# Design review: a minibinder against a Solanum NB-ARC domain-containing protein

Target sequence: MENHVAFQNLKSLKLSWLVFSKWNMEDHVIFQDLKYLELEYLKFSEWKVDAEKSFPVLEKLLIHGCLKLMEIPDSFGDIASLQLIKVWYSPQLKESMFKIKEYVEEMTGEDKLDVQFYDRGS

Starting binder sequence: MKNWTTEEKVQRLMELIGELASEQGDGYVVVPPGNIMAEIAKRAKNEKKKRIIQEMSEILKELEEEAEQ

Backbone model:
Amino acid sequence: MENHVAFQNLKSLKLSWLVFSKWNMEDHVIFQDLKYLELEYLKFSEWKVDAEKSFPVLEKLLIHGCLKLMEIPDSFGDIASLQLIKVWYSPQLKESMFKIKEYVEEMTGEDKLDVQFYDRGS
Amino acid sequence: MKNWTTEEKVQRLMELIGELASEQGDGYVVVPPGNIMAEIAKRAKNEKKKRIIQEMSEILKELEEEAEQ
Repeated sequence: MENHVAFQNLKSLKLSWLVFSKWNMEDHVIFQDLKYLELEYLKFSEWKVDAEKSFPVLEKLLIHGCLKLMEIPDSFGDIASLQLIKVWYSPQLKESMFKIKEYVEEMTGEDKLDVQFYDRGS
Repeated sequence: MKNWTTEEKVQRLMELIGELASEQGDGYVVVPPGNIMAEIAKRAKNEKKKRIIQEMSEILKELEEEAEQ
């Protein structure tokens, strides 16, 4: 059974202070028009997603204070439209976001993905 | 009481986000904690939108209760 959900009118989504521990999108959740995704102070530690399928037109991913998420799924590097990954107050994600930038550069031959990392000054 | 897993509750929440986006028309949705979502529902004037927000608040509160375990 194809249990997919397509969100045709959603262009910008911000999730704040949510406490669920696992976010599984492998049930074919598709944000067809979503260009901006902001995750703020979420508690999830596991993000199961094929990001190119779930966020086909995503341009910006912003992650603020998501301290239990240990990596950004590598599949975000397969999203052709992705222009920006911006992370602050999530020091554990620094290596993951730069790994994705390097992957995009290797696969496309272009430095088209901007990554911005901020950890409030030590 | 529903026998939904946490994963099924999160999936339902995502469905409701899509329904809310359709009702708002501007394509911008913010999902706050369940108690804040419940207050937003009380102030909503559109009955269909109100019911969507109410169901979202209930799911958020259930997820919050699970996290306390």

The target was an NB-ARC domain-containing protein from Solanum, possibly a single domain of it. Every structure and effect described here was predicted, and none was measured.

The site spanned strands and loops from target V5 to F31. In the 69-residue starting binder, G27, V29 and V31 made backbone hydrogen bonds along target K11 to S16, pairing strand with strand. Binder helix 1 lay against a mostly hydrophobic surface including target F7, L10, L13, F20 and W23, while helix 3 met the target loop at L18, V19 and F20. Each mutant was made from, and compared with, the incumbent, meaning the best design at that point.

## Mutant 1: Y28F, P32L, P33I, E64D

Combining Y28F, P32L, P33I and E64D gave a large predicted loss. Binder Y28, P33 and E64 had rested on target S12, W17 and V19, respectively, but the mutant could not be placed reliably. Replacing both prolines after the binder strand may have loosened that loop, although no change was isolated.

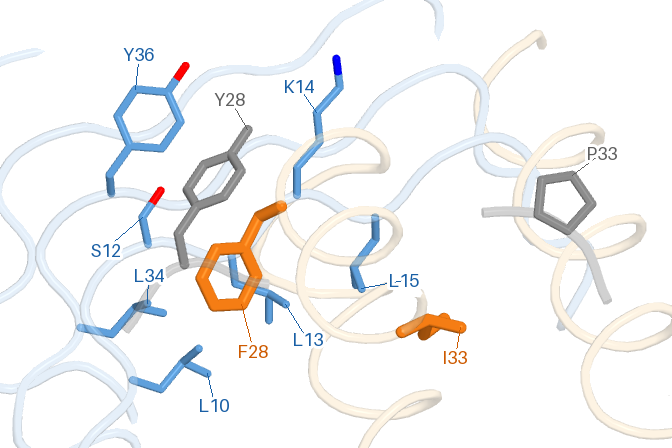
Y28F and P33I overlaid on the earlier pose near target S12, L13 and K14, with old side chains gray, new ones orange and target residues blue. These views use one predicted model apiece and draw its polar contacts as dashes; the text goes by what most predictions agree on, which may be fewer bonds.

## Mutant 2: V10S

V10S, in helix 1, was predicted to be harmful. Valine had sat against the ring of target F20, which serine only grazed. A small polar side chain probably covered this aromatic surface less well.

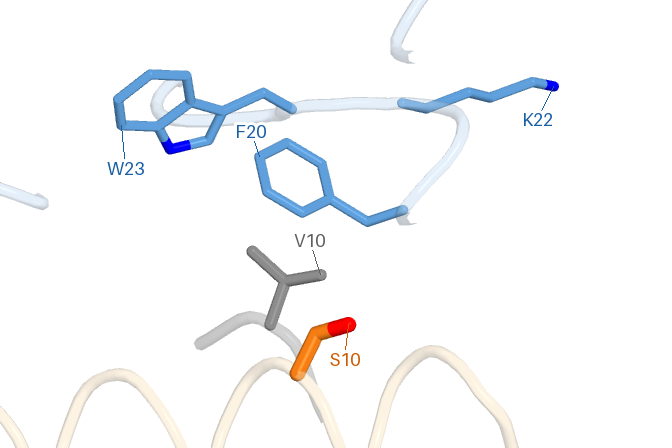
V10S beside target F20, K22 and W23.

## Mutant 3: V10I, E15L, V31Q, E64L

With V10I, E15L, V31Q and E64L, predicted binding was much weaker. No dependable pose emerged. V31Q was a plausible cause, since it put a polar amide where the binder strand had met target L15 and L18. However, the other changes also altered contact residues, facing target F20, V5 and V19.

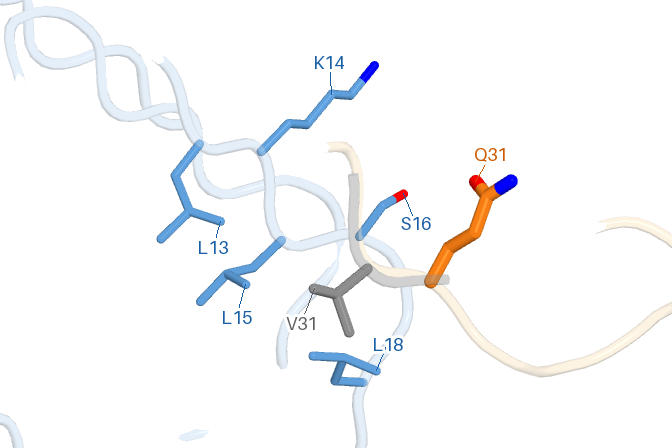
V31Q near target L15, S16 and L18.

## Mutant 4: Q11M, S22T, Y28P, E64D

The set Q11M, S22T, Y28P and E64D was computed to be unfavorable. Binder M11 gained contact with target H28, but P28 and D64 kept only marginal contact with target S12 and V19. Binder G27 also lost its backbone hydrogen bonds to target K11 and S12, suggesting that the neighboring proline distorted the start of the strand.

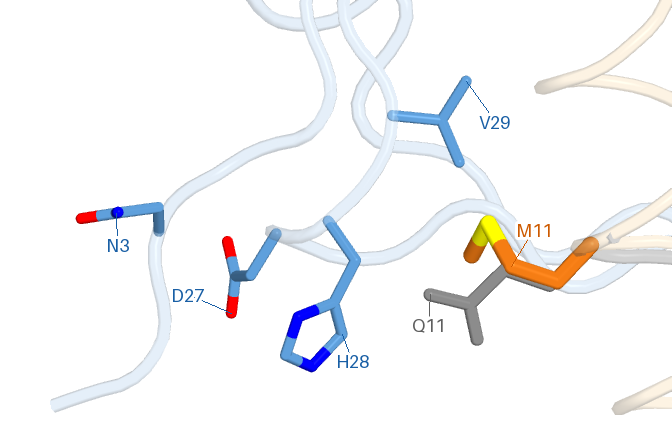
Q11M near target H28 and V29.

## Mutant 5: V31L, P32V, P33D, L63F

Together, V31L, P32V, P33D and L63F were predicted to be harmless but no improvement, and were not kept. Binder L31 preserved the strand pairing and the contact with target L15 and L18, and F63 still met target F20. Binder D33 gave up proline's contact with target W17. The hydrophobic replacements appeared tolerable, though opposing effects could have cancelled.

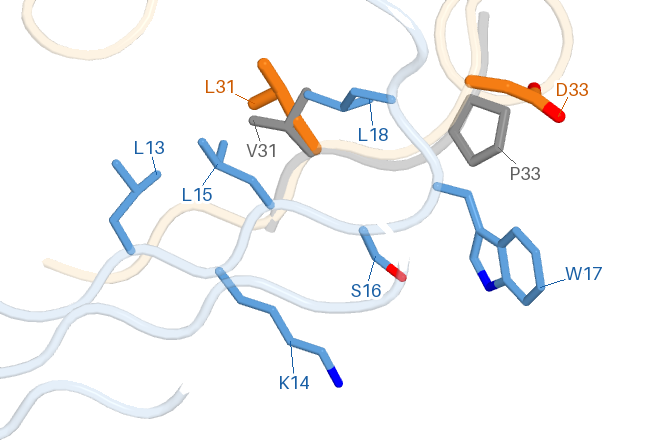
V31L and P33D along target L13 to L18.

## Mutant 6: Q11V, E15D, L63K

A predicted loss followed from Q11V, E15D and L63K. Binder position 11 still had no steady partner, and the shorter D15 largely withdrew from target V5. Binder K63 lay against target V19 and F20, and binder L13 also reached F20. Placing a charge beside that hydrophobic loop may have cost more than the added contacts returned.

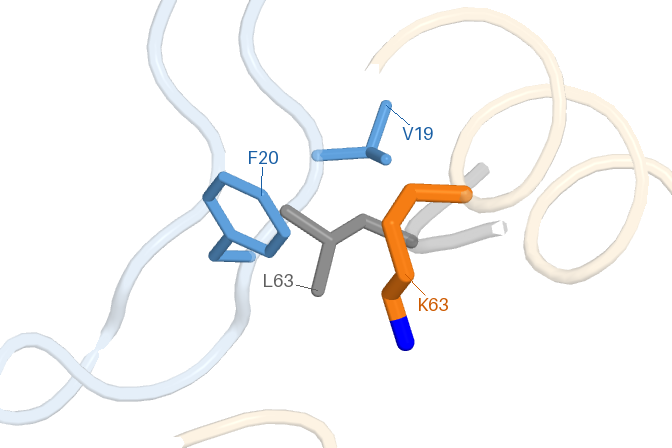
L63K beside target V19 and F20.

## Mutant 7: E7L, E15L, I17K, E64D

E7L, E15L, I17K and E64D were jointly computed to be highly unfavorable. The binder's placement became uncertain, leaving no new contacts to interpret. In helix 1, I17 had nestled against target L10 and L13, so burying a lysine there was a likely, though unisolated, cause.

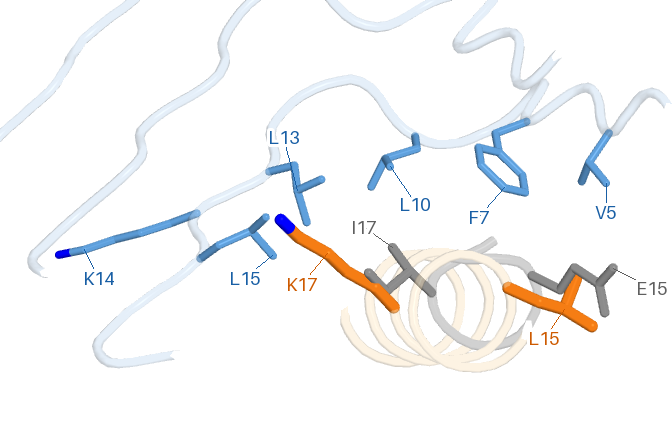
I17K and E15L overlaid on the earlier pose, with target V5, F7, L10 and L13.

## Mutant 8: A21E

Predicted binding was weaker with A21E. This helix 1 position kept its contact with target L10 and added target N9, so the contacts alone did not explain the loss. A long, charged side chain may have been hard to accommodate so near the target loop.

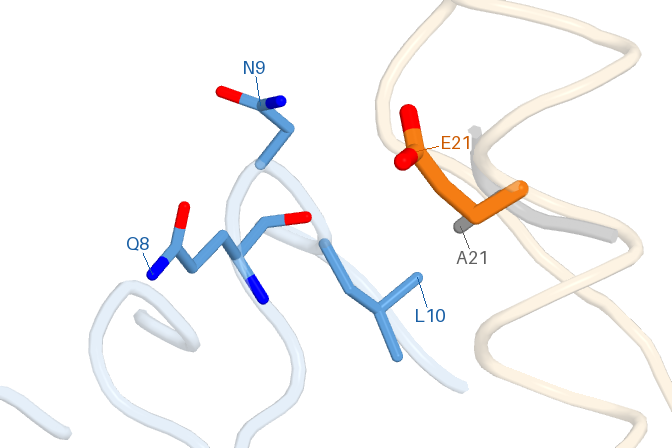
A21E beside target Q8, N9 and L10.

## Mutant 9: Y28E

Y28E left predicted binding about the same, and the starting design remained the incumbent. Glutamate met target S12 as tyrosine had, although binder L60 lost contact with target L18. This strand position apparently did not need an aromatic ring.

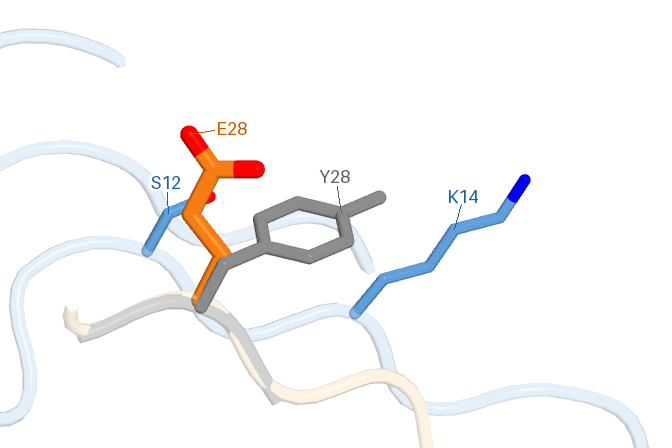
Y28E with target S12 and K14.

## Mutant 10: E7D, G27D, S57A

E7D, G27D and S57A brought a predicted gain and were carried forward. In the loop before the binder strand, D27 retained glycine's backbone hydrogen bonds and also leaned against target K11, where opposite charges may have helped. Binder D7 left target N24 and only brushed K22, while position 57 in helix 3 had no steady target contact. The credit could not be divided among them.

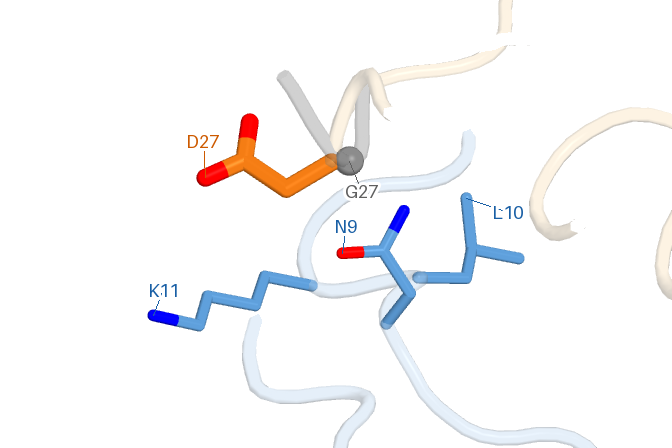
G27D beside target N9, L10 and K11.

## Mutant 11: G18W, D27W, Y28N, V31Y

The combination of G18W, D27W, Y28N and V31Y was predicted to be very harmful. Binder W18 reached target F7 and L10, but the pose shifted. The backbone of binder position 27 now paired with target K14 instead of K11 and S12, and Y31 lost target K14 and L15. The bulky aromatics probably pushed the strand out of its earlier register.

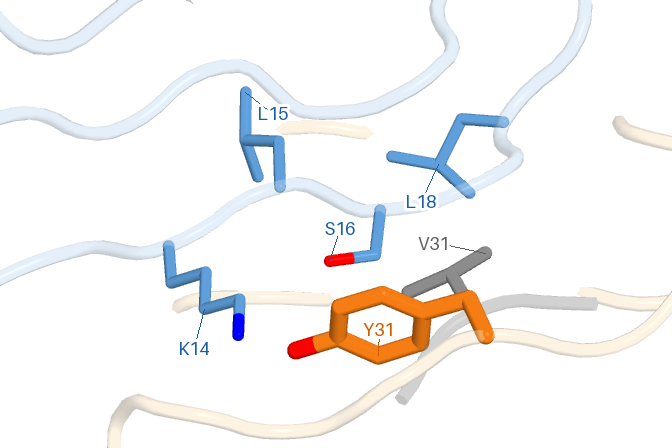
V31Y near target K14, L15, S16 and L18, with the old binder overlaid on the new pose.

## Mutant 12: E19S, S22V, D27P

Predicted binding became weaker with E19S, S22V and D27P. In helix 1, S19 lost a faint contact with target F7, while V22 skimmed target Q8 and N9. Binder P27 kept aspartate's partners, so the contacts offered little explanation. Losing the charge near target K11 was a doubtful cause on this evidence alone, as proline could also have strained the loop.

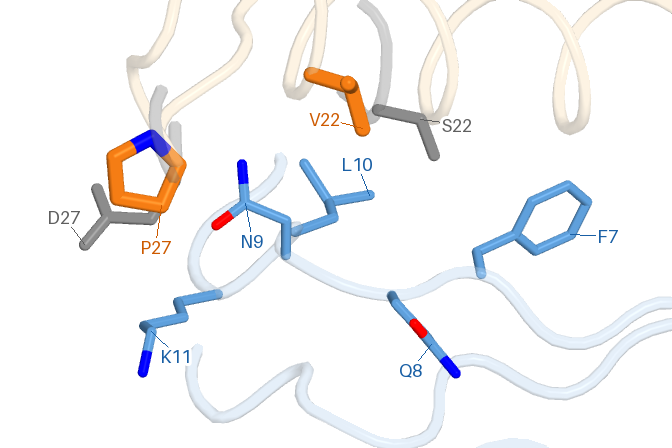
D27P and S22V along target F7 to K11.

## Mutant 13: M14V, I17R, E19D

M14V, I17R and E19D produced a large predicted loss. No trustworthy complex was obtained. In the incumbent, binder M14 had lain against target W23 and V29, and binder I17 against target L13. Shortening one side chain and charging the other probably disrupted the hydrophobic face of helix 1, echoing mutant 7.

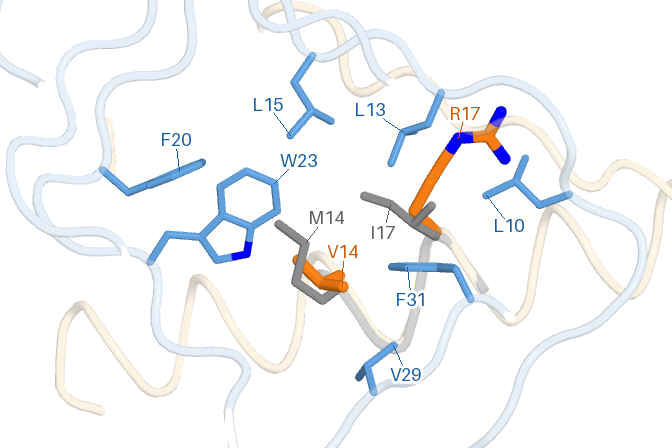
M14V and I17R overlaid on the earlier pose, with target L13, W23, V29 and F31.

## Mutant 14: P32V

On its own, P32V was predicted to be helpful, and this mutant became the incumbent. Valine, like proline, made only glancing contact with target S16 and L18, so the contacts did not explain the gain. It may have suited the backbone at the end of the binder strand better. In mutant 5, the accompanying changes or the earlier background could have masked that benefit.

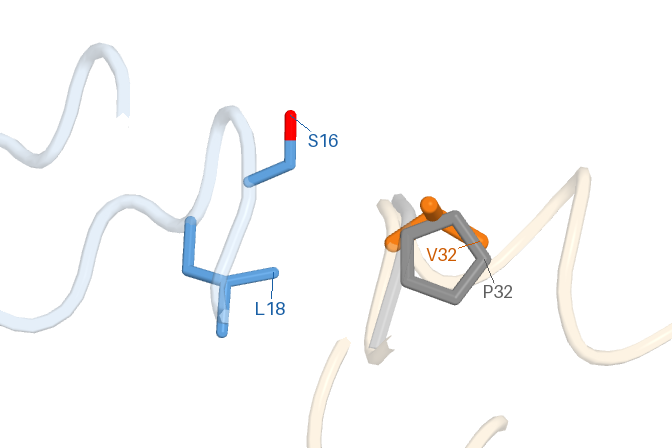
P32V beside target S16 and L18.

## Mutant 15: Q11A, A21S, D27S

As a group, Q11A, A21S and D27S were computed to be neutral and were not retained. The new residues still met target H28, L10 and K11, respectively, and the backbone pairing at binder position 27 survived. A negative charge there therefore seemed dispensable, at least in this combination.

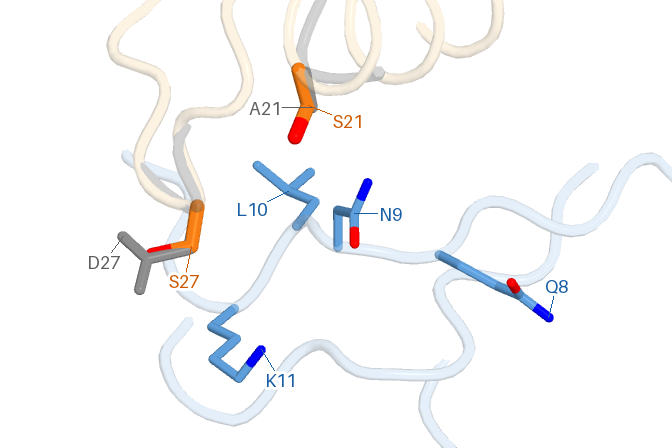
D27S and A21S along target Q8 to K11.

## Mutant 16: E15Q, A21S, S22Q, Y28S

Predicted binding was stronger with E15Q, A21S, S22Q and Y28S, all of which entered the incumbent. Binder S21 stayed against target L10 and gained a hydrogen bond from its backbone to target N9, whereas Q15, Q22 and S28 touched the target only lightly. Elsewhere, binder Q11 hydrogen-bonded to target H28, and binder I17 and E19 engaged target F31 and F7, respectively. Helix 1 may have settled more snugly, with no single change shown to be responsible.

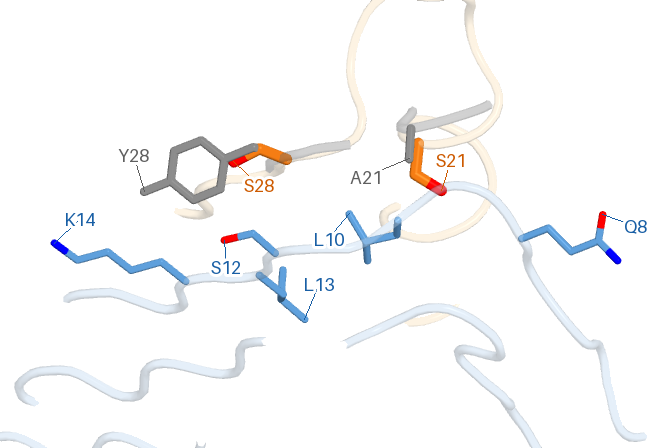
A21S and Y28S near target Q8, L10, S12 and K14.

## Mutant 17: S21T, D26E, D27Q, L60K

S21T, D26E, D27Q and L60K were computed to be strongly unfavorable together. New hydrogen bonds did form, from binder T21 to the backbone of target Q8 and from binder K60 to that of target S16 and W17. However, binder V10 lost target W23, and binder Q11 lost target H28. A branched threonine may have nudged helix 1, or lysine may have been costly beside target L18.

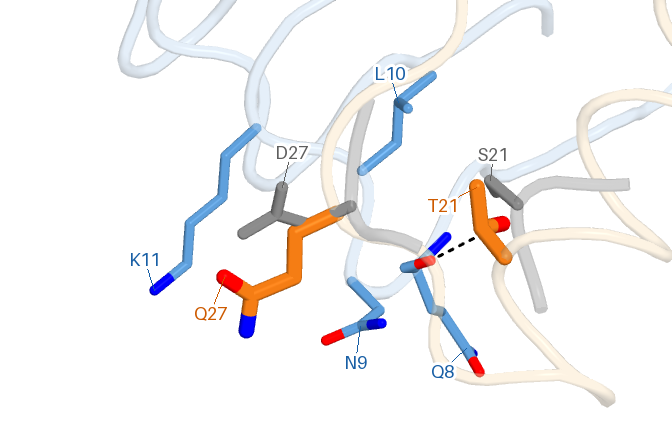
D27Q and S21T beside target Q8, N9, L10 and K11.

## Mutant 18: M14W

The single change M14W caused a large predicted loss. Methionine had contacted target W23 and V29, whereas tryptophan met target L13, L15, W23 and F31 in a shifted pose. Binder S28 now paired with target K11 and S12, and binder V10 and Q11 parted from target W23 and H28. The rigid indole was probably too large to fit without displacing the binder.

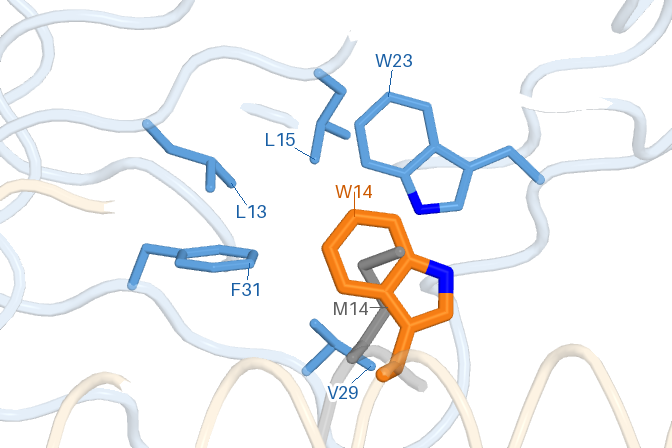
M14W among target L13, L15, W23, V29 and F31.

## Mutant 19: V10M, Q24S, N35P, L60I

V10M, Q24S, N35P and L60I were computed to be favorable as a set and were kept. Binder M10 retained target F20 and W23, and I60 retained target L18, while S24 and P35 made no steady target contact. Binder D7 gained contact with target N24, and E64 formed a backbone hydrogen bond with target V19. A better hydrophobic fit could explain the gain, as could an indirect effect of proline in helix 2.

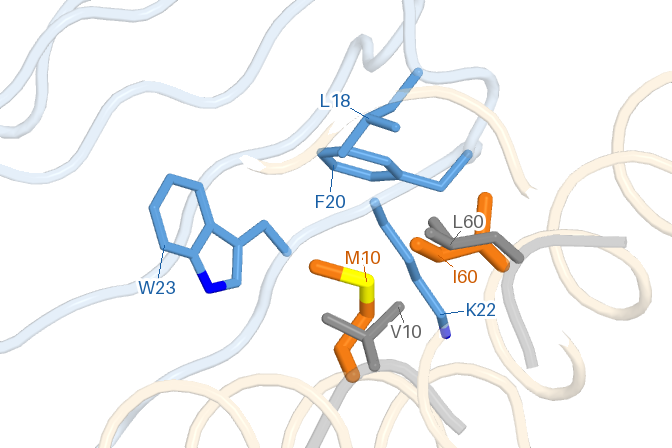
V10M and L60I with target L18, F20, K22 and W23.

## The resulting design

Mutant 19 was the best design overall: MKNWTTDEKMQRLMQLIGELSQESGDDSVVVVPGPIMAEIAKRAKNEKKKRIIQEMAEIIKELEEEAEQ

It carried E7D, V10M, E15Q, A21S, S22Q, Q24S, G27D, Y28S, P32V, N35P, S57A and L60I. Its predicted binding was much stronger than that of the starting design, and its interface was modelled with confidence.

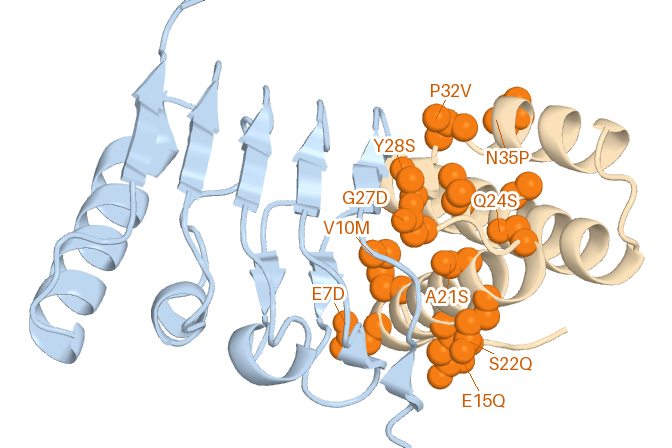
The whole final complex, with the target pale blue, the binder pale orange and side chains that differ from the start as orange spheres.

## What this target wants from a binder

The predictions favored backbone pairing from binder positions 27, 29 and 31 to target K11, S12, K14 and S16. Valines at binder 29 and 31 covered the adjacent target leucines. Leucine was also tolerated at 31, whereas glutamine and tyrosine appeared only in combinations with large predicted losses. Binder position 27 accepted aspartate or serine, 28 accepted polar residues, and 32 did better with valine than proline. Mutants with proline at 27 or 28 fared worse.

On helix 1, the predictions favored nonaromatic hydrophobic side chains: M10 against target F20 and W23, M14 against target W23, M25, V29 and F31, and I17 against target L13 and F31. Binder position 21 suited a small residue, alanine or serine, beside target N9 and L10. On helix 3, the favored arrangement put I60 and L63 against target L18 and F20, with E64 bonded to target V19 through its backbone.

The clearest binder changes to avoid were V10S, A21E and especially M14W, each unfavorable alone in the predictions. Positive charges at binder 17, 60 and 63 were also suspect, though tested only in combinations. Added contacts were no guarantee of a predicted gain, particularly when the binder had to shift to make them.